# A nanobody against phosphoglycerate mutase: charged pocket, hydrophobic rim

The site on this 2,3-diphosphoglycerate-dependent phosphoglycerate mutase from Tissierellia posed two chemical problems at once. A pocket of arginines, histidines and glutamates lay beside a helical face bearing aromatic and aliphatic side chains, and a single nanobody (VHH) had to complement both. All structures and binding effects described here were predicted by computation, and none was measured.

Target sequence: MCRLILIRHEMSVGNLTHTFAGKEVKLATIGKLRTKNTRREFNKLKLKNPIFIASEYKRAQETAKYVLQKKYYEKLRVTKYVNEIDFGDLVGRTFKENIEHYGESLNEWMLGPDRTAPPSGESFQNAFKRVKIFLDKIKLYEGDIVVFTHEGFIQLVLGYENKKIKTQKIKNGKIKIVNIR

Starting nanobody: QVQLQESGGGLVQAGGSLKLSCTASGLTDDVDMLGWFRQIARKKREFVASINLETGETNYLDSVKGRFIISRDDAKNTLYLQMNSLKPEDTAVYYCAAMSGVGSEGGPFVPKYWGQGTQVTVSS

The predicted pose of the binder on its target:
């Protein structure tokens, strides 16, 4: 039985500024402090043959650094398949700034995000393809897969069976457990 | 179930005003913004204005800034669009939308639920 343990990174500078955050955006000071709470909740789990994975994004890897014991962090694997949805050229701006800057391009994505990507980014259908690749790689594993990742990725996983992203809010530092059969 | 119902559309002379209303029921915790979109004849539906339900922050299409004011009344679960200094170019079907954040890292808000729309016609 594969148990997928999804951890949304703690609060980033992007979360505080309400900006679309790129790969290099780090945890905010308050996010680093809050990792102690995430670590406490994580340590309540009784792990079985754990594998540890993080996205390529700095804030996910930083969260892993503060949450995991050193011996586990040293074995952390990094993969693009658990990255946040690629928002492309929207990165670095707030929603308001992107409305003003892109106009029609943002409007087309907002109206049809399943098939339409933001400029230079990915549609939800394309994001589901990489979620499928990830889930296929882990589904036969006997044990726990611990993933430090993002709200968008978790929303895609929760909606995978229906091929429809679940917009359920996932707070910073939240742990979601999914059983893979 | 989220339900949205627009009202207040009609015919108005250029330079005039209208106030649109949208009653919202059954809003779920995943709705982050309410907003207005419009569809001008022979064009794609476009964003007009939004209001963030948590922060109250408003956003506007550049061409309506200073003329349109979005607001809401929490007690009545009603979203408003006060449209002033109307131009023939504002002629459209106006839609109320409930929008959800995706990825929430400053995240895009995408319409998830729509009303049926109300016609606004601005004559010169």
């Amino acid at each position: 039985m594969c148990r997928l343990i999804l951890i949304r990174h703690e609060m980033s500078v992007g979360n505080l500024t309400h900006t679309f955050a790129g790969k290099e955006v780090k945890l905010a000071t308050i996010g680093k402090l809050r990792t102690k709470n995430t670590r406490r909740e994580f340590n309540k789990l009784k792990l079985k043959n754990p594998i540890f994975i993080a996205s390529e994004y700095k804030r996910a890897q930083e969260t892993a650094k503060y949450v995991l014991q050193k011996k586990y962090y040293e074995k952390l694997r990094v993969t693009k398949y658990v990255n946040e949805i690629d928002f492309g050229d929207l990165v670095g701006r707030t929603f308001k700034e992107n409305i003003e800057h892109y106009g029609e391009s943002l409007n087309e994505w907002m109206l049809g995000p399943d098939r339409t990507a933001p400029p230079s980014g990915e549609s939800f259908q394309n994001a589901f393809k990489r979620v499928k690749i990830f889930l296929d790689k882990i589904k036969l594993y006997e044990g726990d897969i611990v993933v430090f990742t993002h709200e968008g990725f978790i929303q895609l996983v929760l909606g995978y069976e229906n091929k429809k992203i679940k917009t359920q809010k996932i707070k910073n530092g939240k742990i979601k457990i999914v059983n893979i059969r | 179930q989220v339900q949205l119902q627009e009202s207040g559309g009609g015919l108005v002379q250029a330079g005039g005003s209208l106030k649109l209303s949208c009653t919202a029921s059954g809003l779920t915790d995943d709705v982050d913004m309410l907003g207005w979109f419009r569809q001008i004849a022979r064009k794609k539906r476009e964003f007009v204005a939004s209001i963030n339900l948590e922060t109250g922050e408003t956003n506007y299409l550049d061409s309506v800034k200073g003329r349109f004011i979005i607001s809401r009344d929490d007690a009545k679960n009603t979203l408003y669009l006060q449209m002033n200094s109307l131009k023939p170019e504002d002629t459209a079907v106006y839609y109320c939308a409930a929008m959800s954040g995706v990825g929430s890292e400053g995240g895009p808000f995408v319409p998830k639920y729509w009303g049926q729309g109300t016609q606004v016609t601005v004559s010169s």

Numbering is sequential along each chain and follows no antibody scheme. Edited residues always belong to the binder, and the enzyme's residues are marked "target". Each variant was built on the best design so far, called the working design.

## CDR3 and the polar pocket

The first variant combined Gly103→Ala, Gly107→Asp and Phe109→Ile. The Gly103 backbone had hydrogen-bonded to target Gln155, Gly107 had grazed target Phe20 and Phe95, and Phe109 had rested against Phe95 as well. The prediction flagged a large affinity loss. Ala103 kept the hydrogen bond and Asp107 formed one with target His18, but Ile109 hardly reached target Phe95. Weaker aromatic packing, or a charge beside hydrophobic rings, may have been responsible.

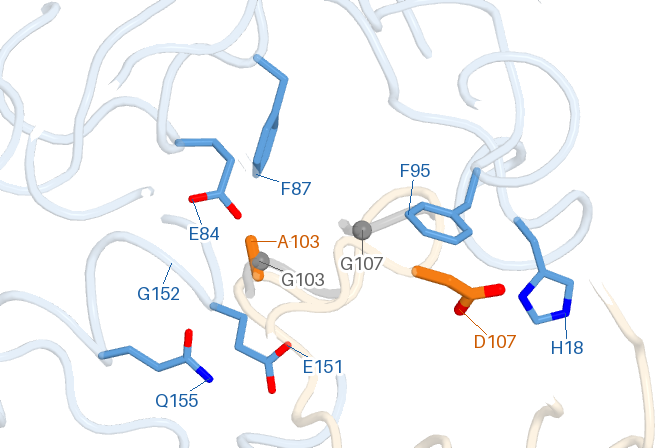
Gly103→Ala and Gly107→Asp near target His18, Phe87 and Gln155, with old side chains gray, new ones orange and target residues blue. Each close-up shows one of several predicted models, with close polar atoms joined by dashes; some don't hold up in repeat predictions, and the text doesn't count them.

Met33→Phe, Asn59→Tyr and Ser104→Leu came next. Met33 and Asn59 had lain against target Phe95, Asn59 also against target Lys96, while Ser104 had skimmed target Arg8, Asn15 and Glu151. Predicted binding fell far below that of the working design. The variant could not be placed reliably on the target, so contacts offered no explanation, though all three side chains had grown.

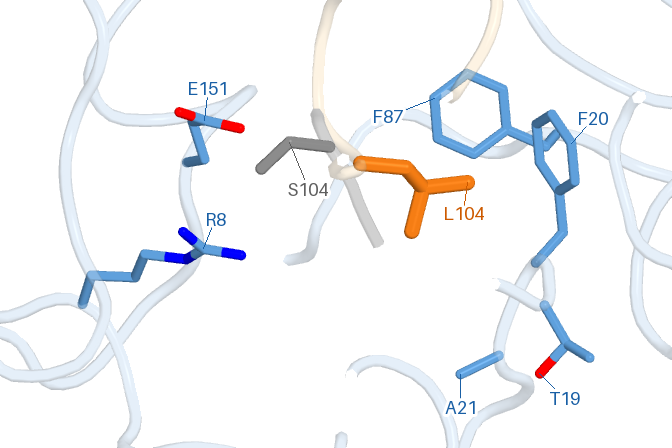
Ser104→Leu among target Arg8, Phe20, Phe87 and Glu151.

Gly101→Tyr, Ser104→His and Glu105→Ala altered residues that made only glancing contacts: Gly101 with target Gln155 and Thr167, the others with target Arg8 and its neighbors. The computed call was strongly unfavorable. Tyr101 found little to hold, the His104 backbone bonded to target Glu151, and Ala105 had no stable partner. Removing a carboxylate from an arginine-bearing pocket was one plausible cost.

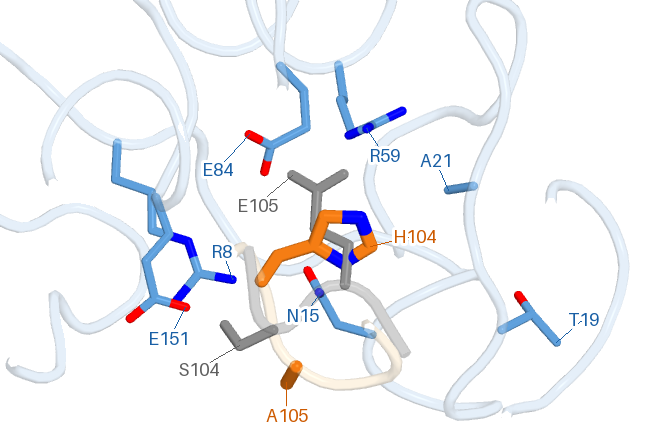
Ser104→His and Glu105→Ala near target Arg8, Arg59 and Glu151.

Another variant carried Glu105→Leu, Gly106→Thr and Gly107→Ala. The old residues had brushed the pocket's edge, including target Asn15, Thr19 and Phe20. If tested, it should come out behind the working design. Yet Leu105 met target Asn15, Thr106 bonded to the target backbone from His18 to Phe20, and Ala107 touched target Phe20 and Phe87. These contacts perhaps failed to repay the lost charge and glycine flexibility.

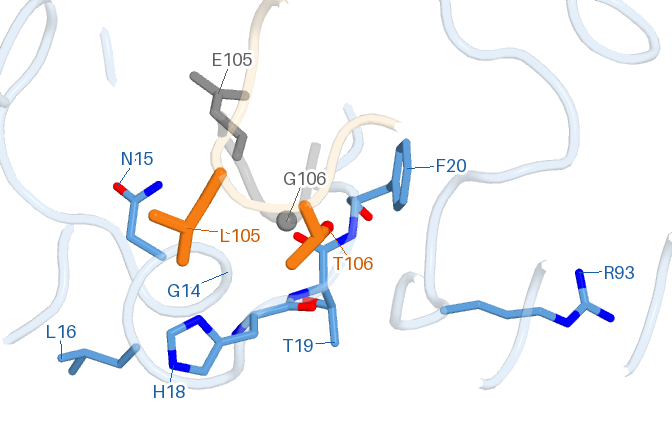
Glu105→Leu and Gly106→Thr beside target Asn15, His18, Thr19 and Phe20.

Ser104→Asp, Gly106→Pro and Phe109→Leu changed two loosely engaged residues and the ring on target Phe95. Against the working design, this variant was at a predicted disadvantage. Asp104 formed salt bridges with target Arg8 and Arg59 but also approached target Glu84 and Glu151, so repulsion may have offset attraction. Leu109 still reached target Phe95, and Pro106 settled against target Phe20, which binder Pro108 no longer packed against.

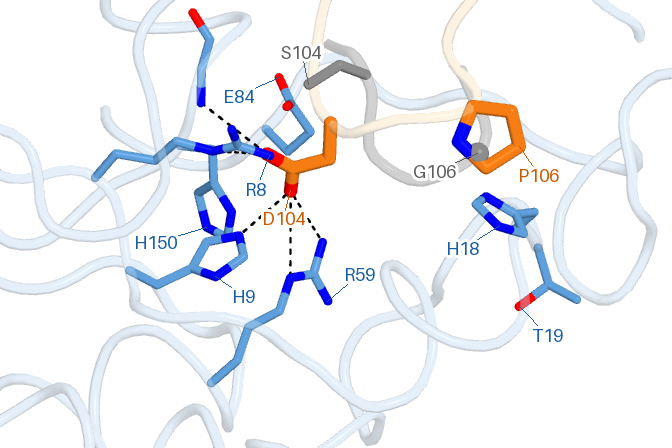
Ser104→Asp and Gly106→Pro with target Arg8, His18, Arg59, Glu84 and Glu151.

## The Thr167 flank and the CDR3 tip

Asp30→Asn, Val110→Ile and Lys112→Glu were made together. Asp30 and Lys112 had each hydrogen-bonded to target Thr167, and Val110 had touched target Pro113. With these edits, the binder was expected to bind more tightly, and it became the working design. Both hydrogen bonds survived, Glu112 also packed against the threonine, and the longer Ile110 reached target Phe124. Better hydrophobic filling was a reasonable explanation, although no edit was tested alone.

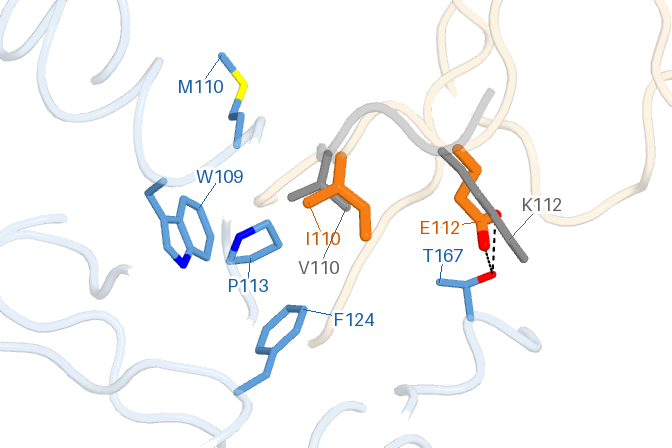
Val110→Ile and Lys112→Glu with target Pro113, Phe124 and Thr167.

Gly103→Lys, by itself, replaced the residue whose backbone bonded to target Gln155. It was flagged for a probable loss of affinity. Lys103 bonded to the backbone of target Thr19 instead, and binder Pro111 lost its packing with target Met110. A long, charged side chain had apparently shifted the loop's seating.

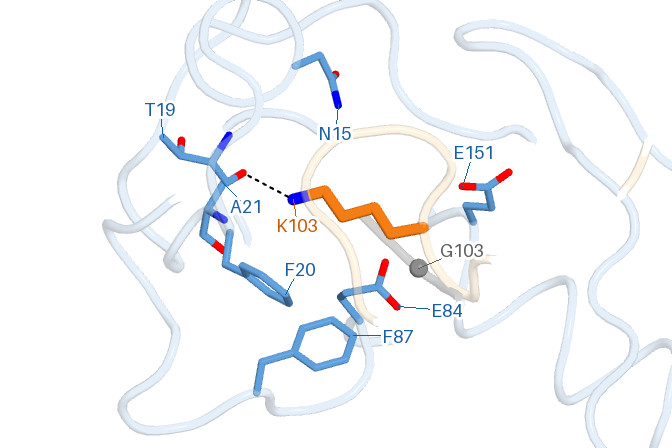
Gly103→Lys near target Thr19, Glu84, Phe87 and Glu151.

Ser50→Leu, Val102→Ile and Gly103→Tyr followed. Ser50 had just reached target Phe95, Val102 had leaned on target Phe124, and Gly103 had held its bond to target Gln155. Modelled binding showed a loss relative to the working design. Leu50 and Ile102 gained hydrophobic contact, and Tyr103 lodged among target Glu84, Phe87 and Glu151. However, the salt bridge from binder Lys65 to target Glu100 disappeared, suggesting that the added bulk displaced the nanobody.

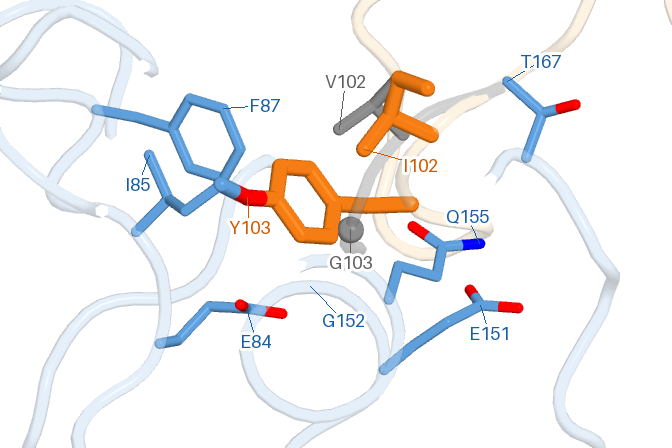
Gly103→Tyr and Val102→Ile among target Glu84, Phe87, Glu151 and Gln155.

Asp32→Leu, Ser100→Leu and Glu105→Asp were then combined. Asp32 had formed a salt bridge with target Lys169, and Ser100 had touched target Thr167. In the current model, Glu105 paired with target Arg8 and hydrogen-bonded to target Asn15. The computed verdict was favorable, and all three edits were carried forward. Leu32 scarcely met the lysine, Leu100 stayed on the threonine, and Asp105 kept the arginine despite nearing target Glu151. The binder's Gly101 backbone gained a bond to target Gln155. The shorter acid may have seated the loop better, but the contacts did not settle this.

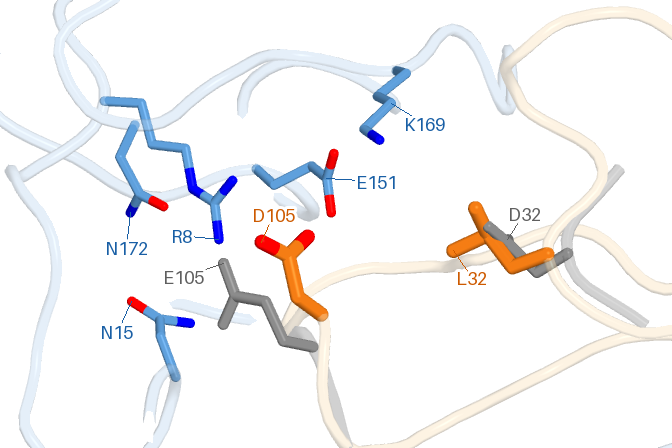
Glu105→Asp and Asp32→Leu with target Arg8, Glu151 and Lys169.

Leu100→Ser reversed one of those edits, at the contact with target Thr167. The variant was predicted to come out ahead, and it became the working design. Ser100 still touched the threonine, binder Asn30 regained a hydrogen bond to it, and binder Asp29 met target Lys169. Leucine had probably crowded this flank, implying that the preceding gain came from Asp32→Leu, Glu105→Asp or both.

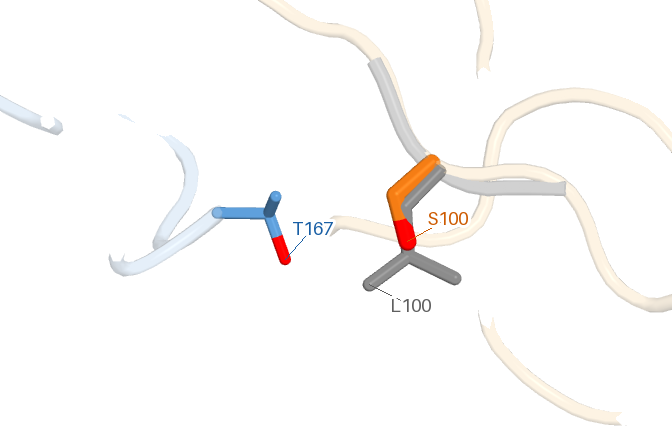
Leu100→Ser beside target Thr167.

## The helical face around Phe95 and Met110

Pro111→Gly removed a ring that had lain against target Met110. The predicted advantage went to the working design. Gly111 made a backbone hydrogen bond with the methionine, which apparently did not replace proline's nonpolar contact and its restraint of the loop.

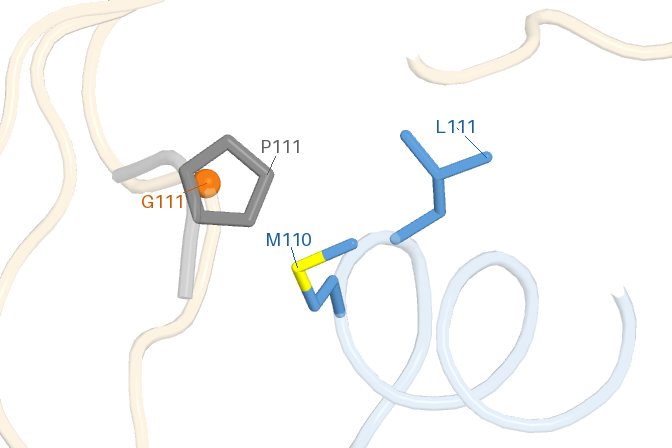
Pro111→Gly next to target Met110 and Leu111.

Ser50→Arg changed a residue at the very edge of contact with target Phe95. With this edit, the binder was expected to bind less tightly. Arg50 reached the ring, but binder Met33 lost it, and like charges drew together, including binder Lys65 and target Lys96. The arginine seemed to displace existing packing.

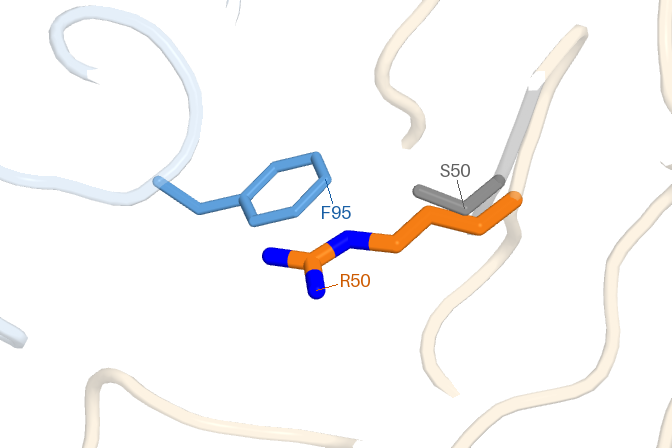
Ser50→Arg beside target Phe95.

Thr55→Val, Asn59→Ile and Pro111→Leu were applied together. Thr55 had touched target His18, Asn59 target Phe95 and Lys96, and Pro111 target Met110. The model flagged a large affinity loss. Val55 lost steady contact, whereas Ile59 extended to target Ile99 and Leu111 to the target's own Leu111. Meanwhile, binder Phe37 and Phe47 gave up packing with target Met110 and Phe95, respectively. The new side chains may have pried the framework away.

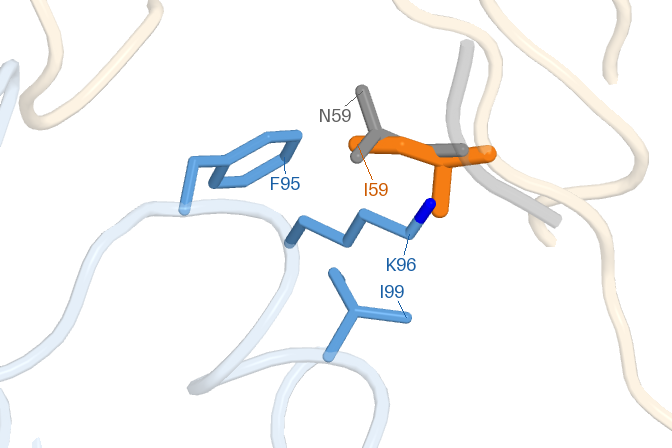
Asn59→Ile against target Phe95, Lys96 and Ile99.

## The two sides of CDR3

Glu57→Pro, Ser100→Arg and Ile110→Pro formed another variant. Glu57 had lain along target Lys96, Ser100 against target Thr167, and Ile110 against target Trp109, Pro113 and Phe124. Computed binding dropped far below that of the working design. Pro57 had no lasting contact, Arg100 remained on the threonine, and Pro110 retained only target Pro113. Lost aromatic contacts, backbone strain and bulk at position 100 could each have contributed.

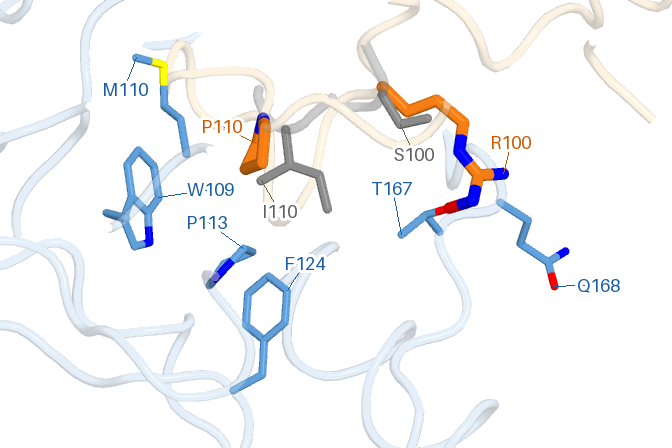
Ile110→Pro and Ser100→Arg with target Trp109, Pro113, Phe124 and Thr167.

Ser100→Ala removed the hydroxyl from the side chain touching target Thr167. The predicted effect on binding was neutral, and serine stayed. Alanine made the same contact, suggesting that small size mattered here more than hydrogen bonding.

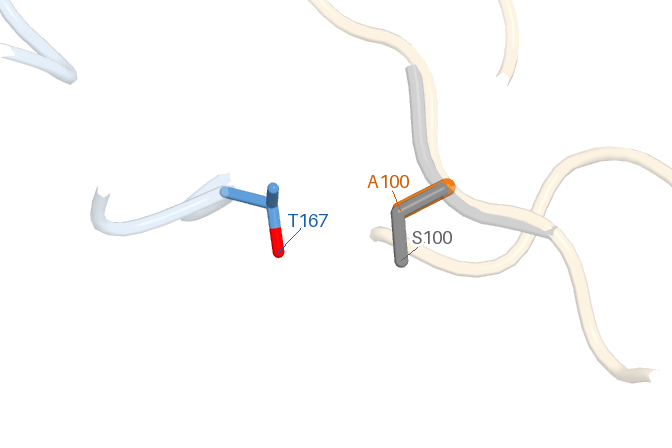
Ser100→Ala beside target Thr167.

Gly106→Ile added a branched side chain where glycine had skimmed target Asn15, His18 and Thr19. If tested, it should trail the working design. Ile106 packed against the histidine and threonine, but binder Asp29 and Asn30 lost contacts along target Thr167 to Lys169. As with threonine and proline here, closer local contact may have come at the expense of the loop's preferred shape.

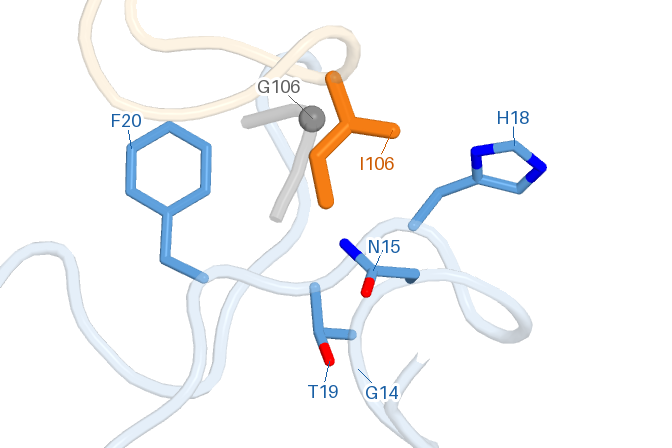
Gly106→Ile near target Asn15, His18 and Thr19.

## The interface as a whole

The best design carried Asp30→Asn, Asp32→Leu, Glu105→Asp, Val110→Ile and Lys112→Glu. It was predicted to bind far better than the starting nanobody, with a confidently modelled interface.

Final nanobody: QVQLQESGGGLVQAGGSLKLSCTASGLTDNVLMLGWFRQIARKKREFVASINLETGETNYLDSVKGRFIISRDDAKNTLYLQMNSLKPEDTAVYYCAAMSGVGSDGGPFIPEYWGQGTQVTVSS

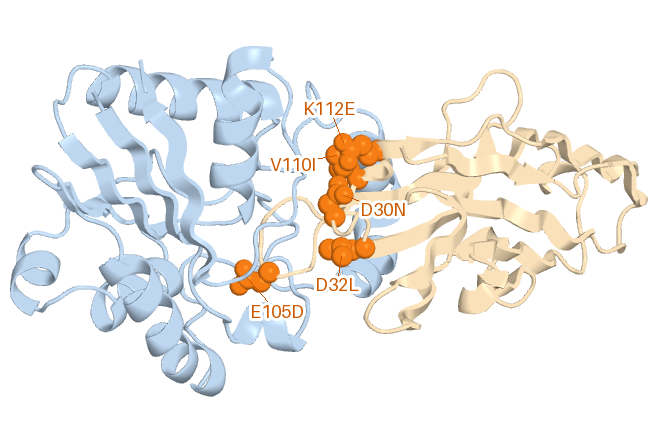
The final complex, with the target pale blue, the binder pale orange and side chains that differ from the start as orange spheres.

In the pocket, the predictions favored an acid at binder position 105, where the final aspartate paired with target Arg59 and bonded to target His9 and Ser12. They favored keeping serine at 104 and glycine at 103 and 106, with the binder backbone bonding to target Gln155. Along target Thr167, the preferred arrangement was a small serine or alanine at 100, accompanied by the hydrogen-bonding Asn30 and Glu112.

On the hydrophobic face, the favored design held target Phe95 with Met33, Phe47 and Phe109, target Phe124 with Val102 and Ile110, and target Met110 with Phe37 and Pro111. Binder Lys44 and Lys65 added salt bridges to target Glu108 and Glu100, though these lysines were never varied. The predictions argued against bulk at 50, 100, 103 and 106, against replacing Pro111 and, less directly, against removing the charge at 105. Additional contacts at an edited residue often coincided with lost contacts elsewhere, so the models favored modest changes that preserved the fit of the whole interface.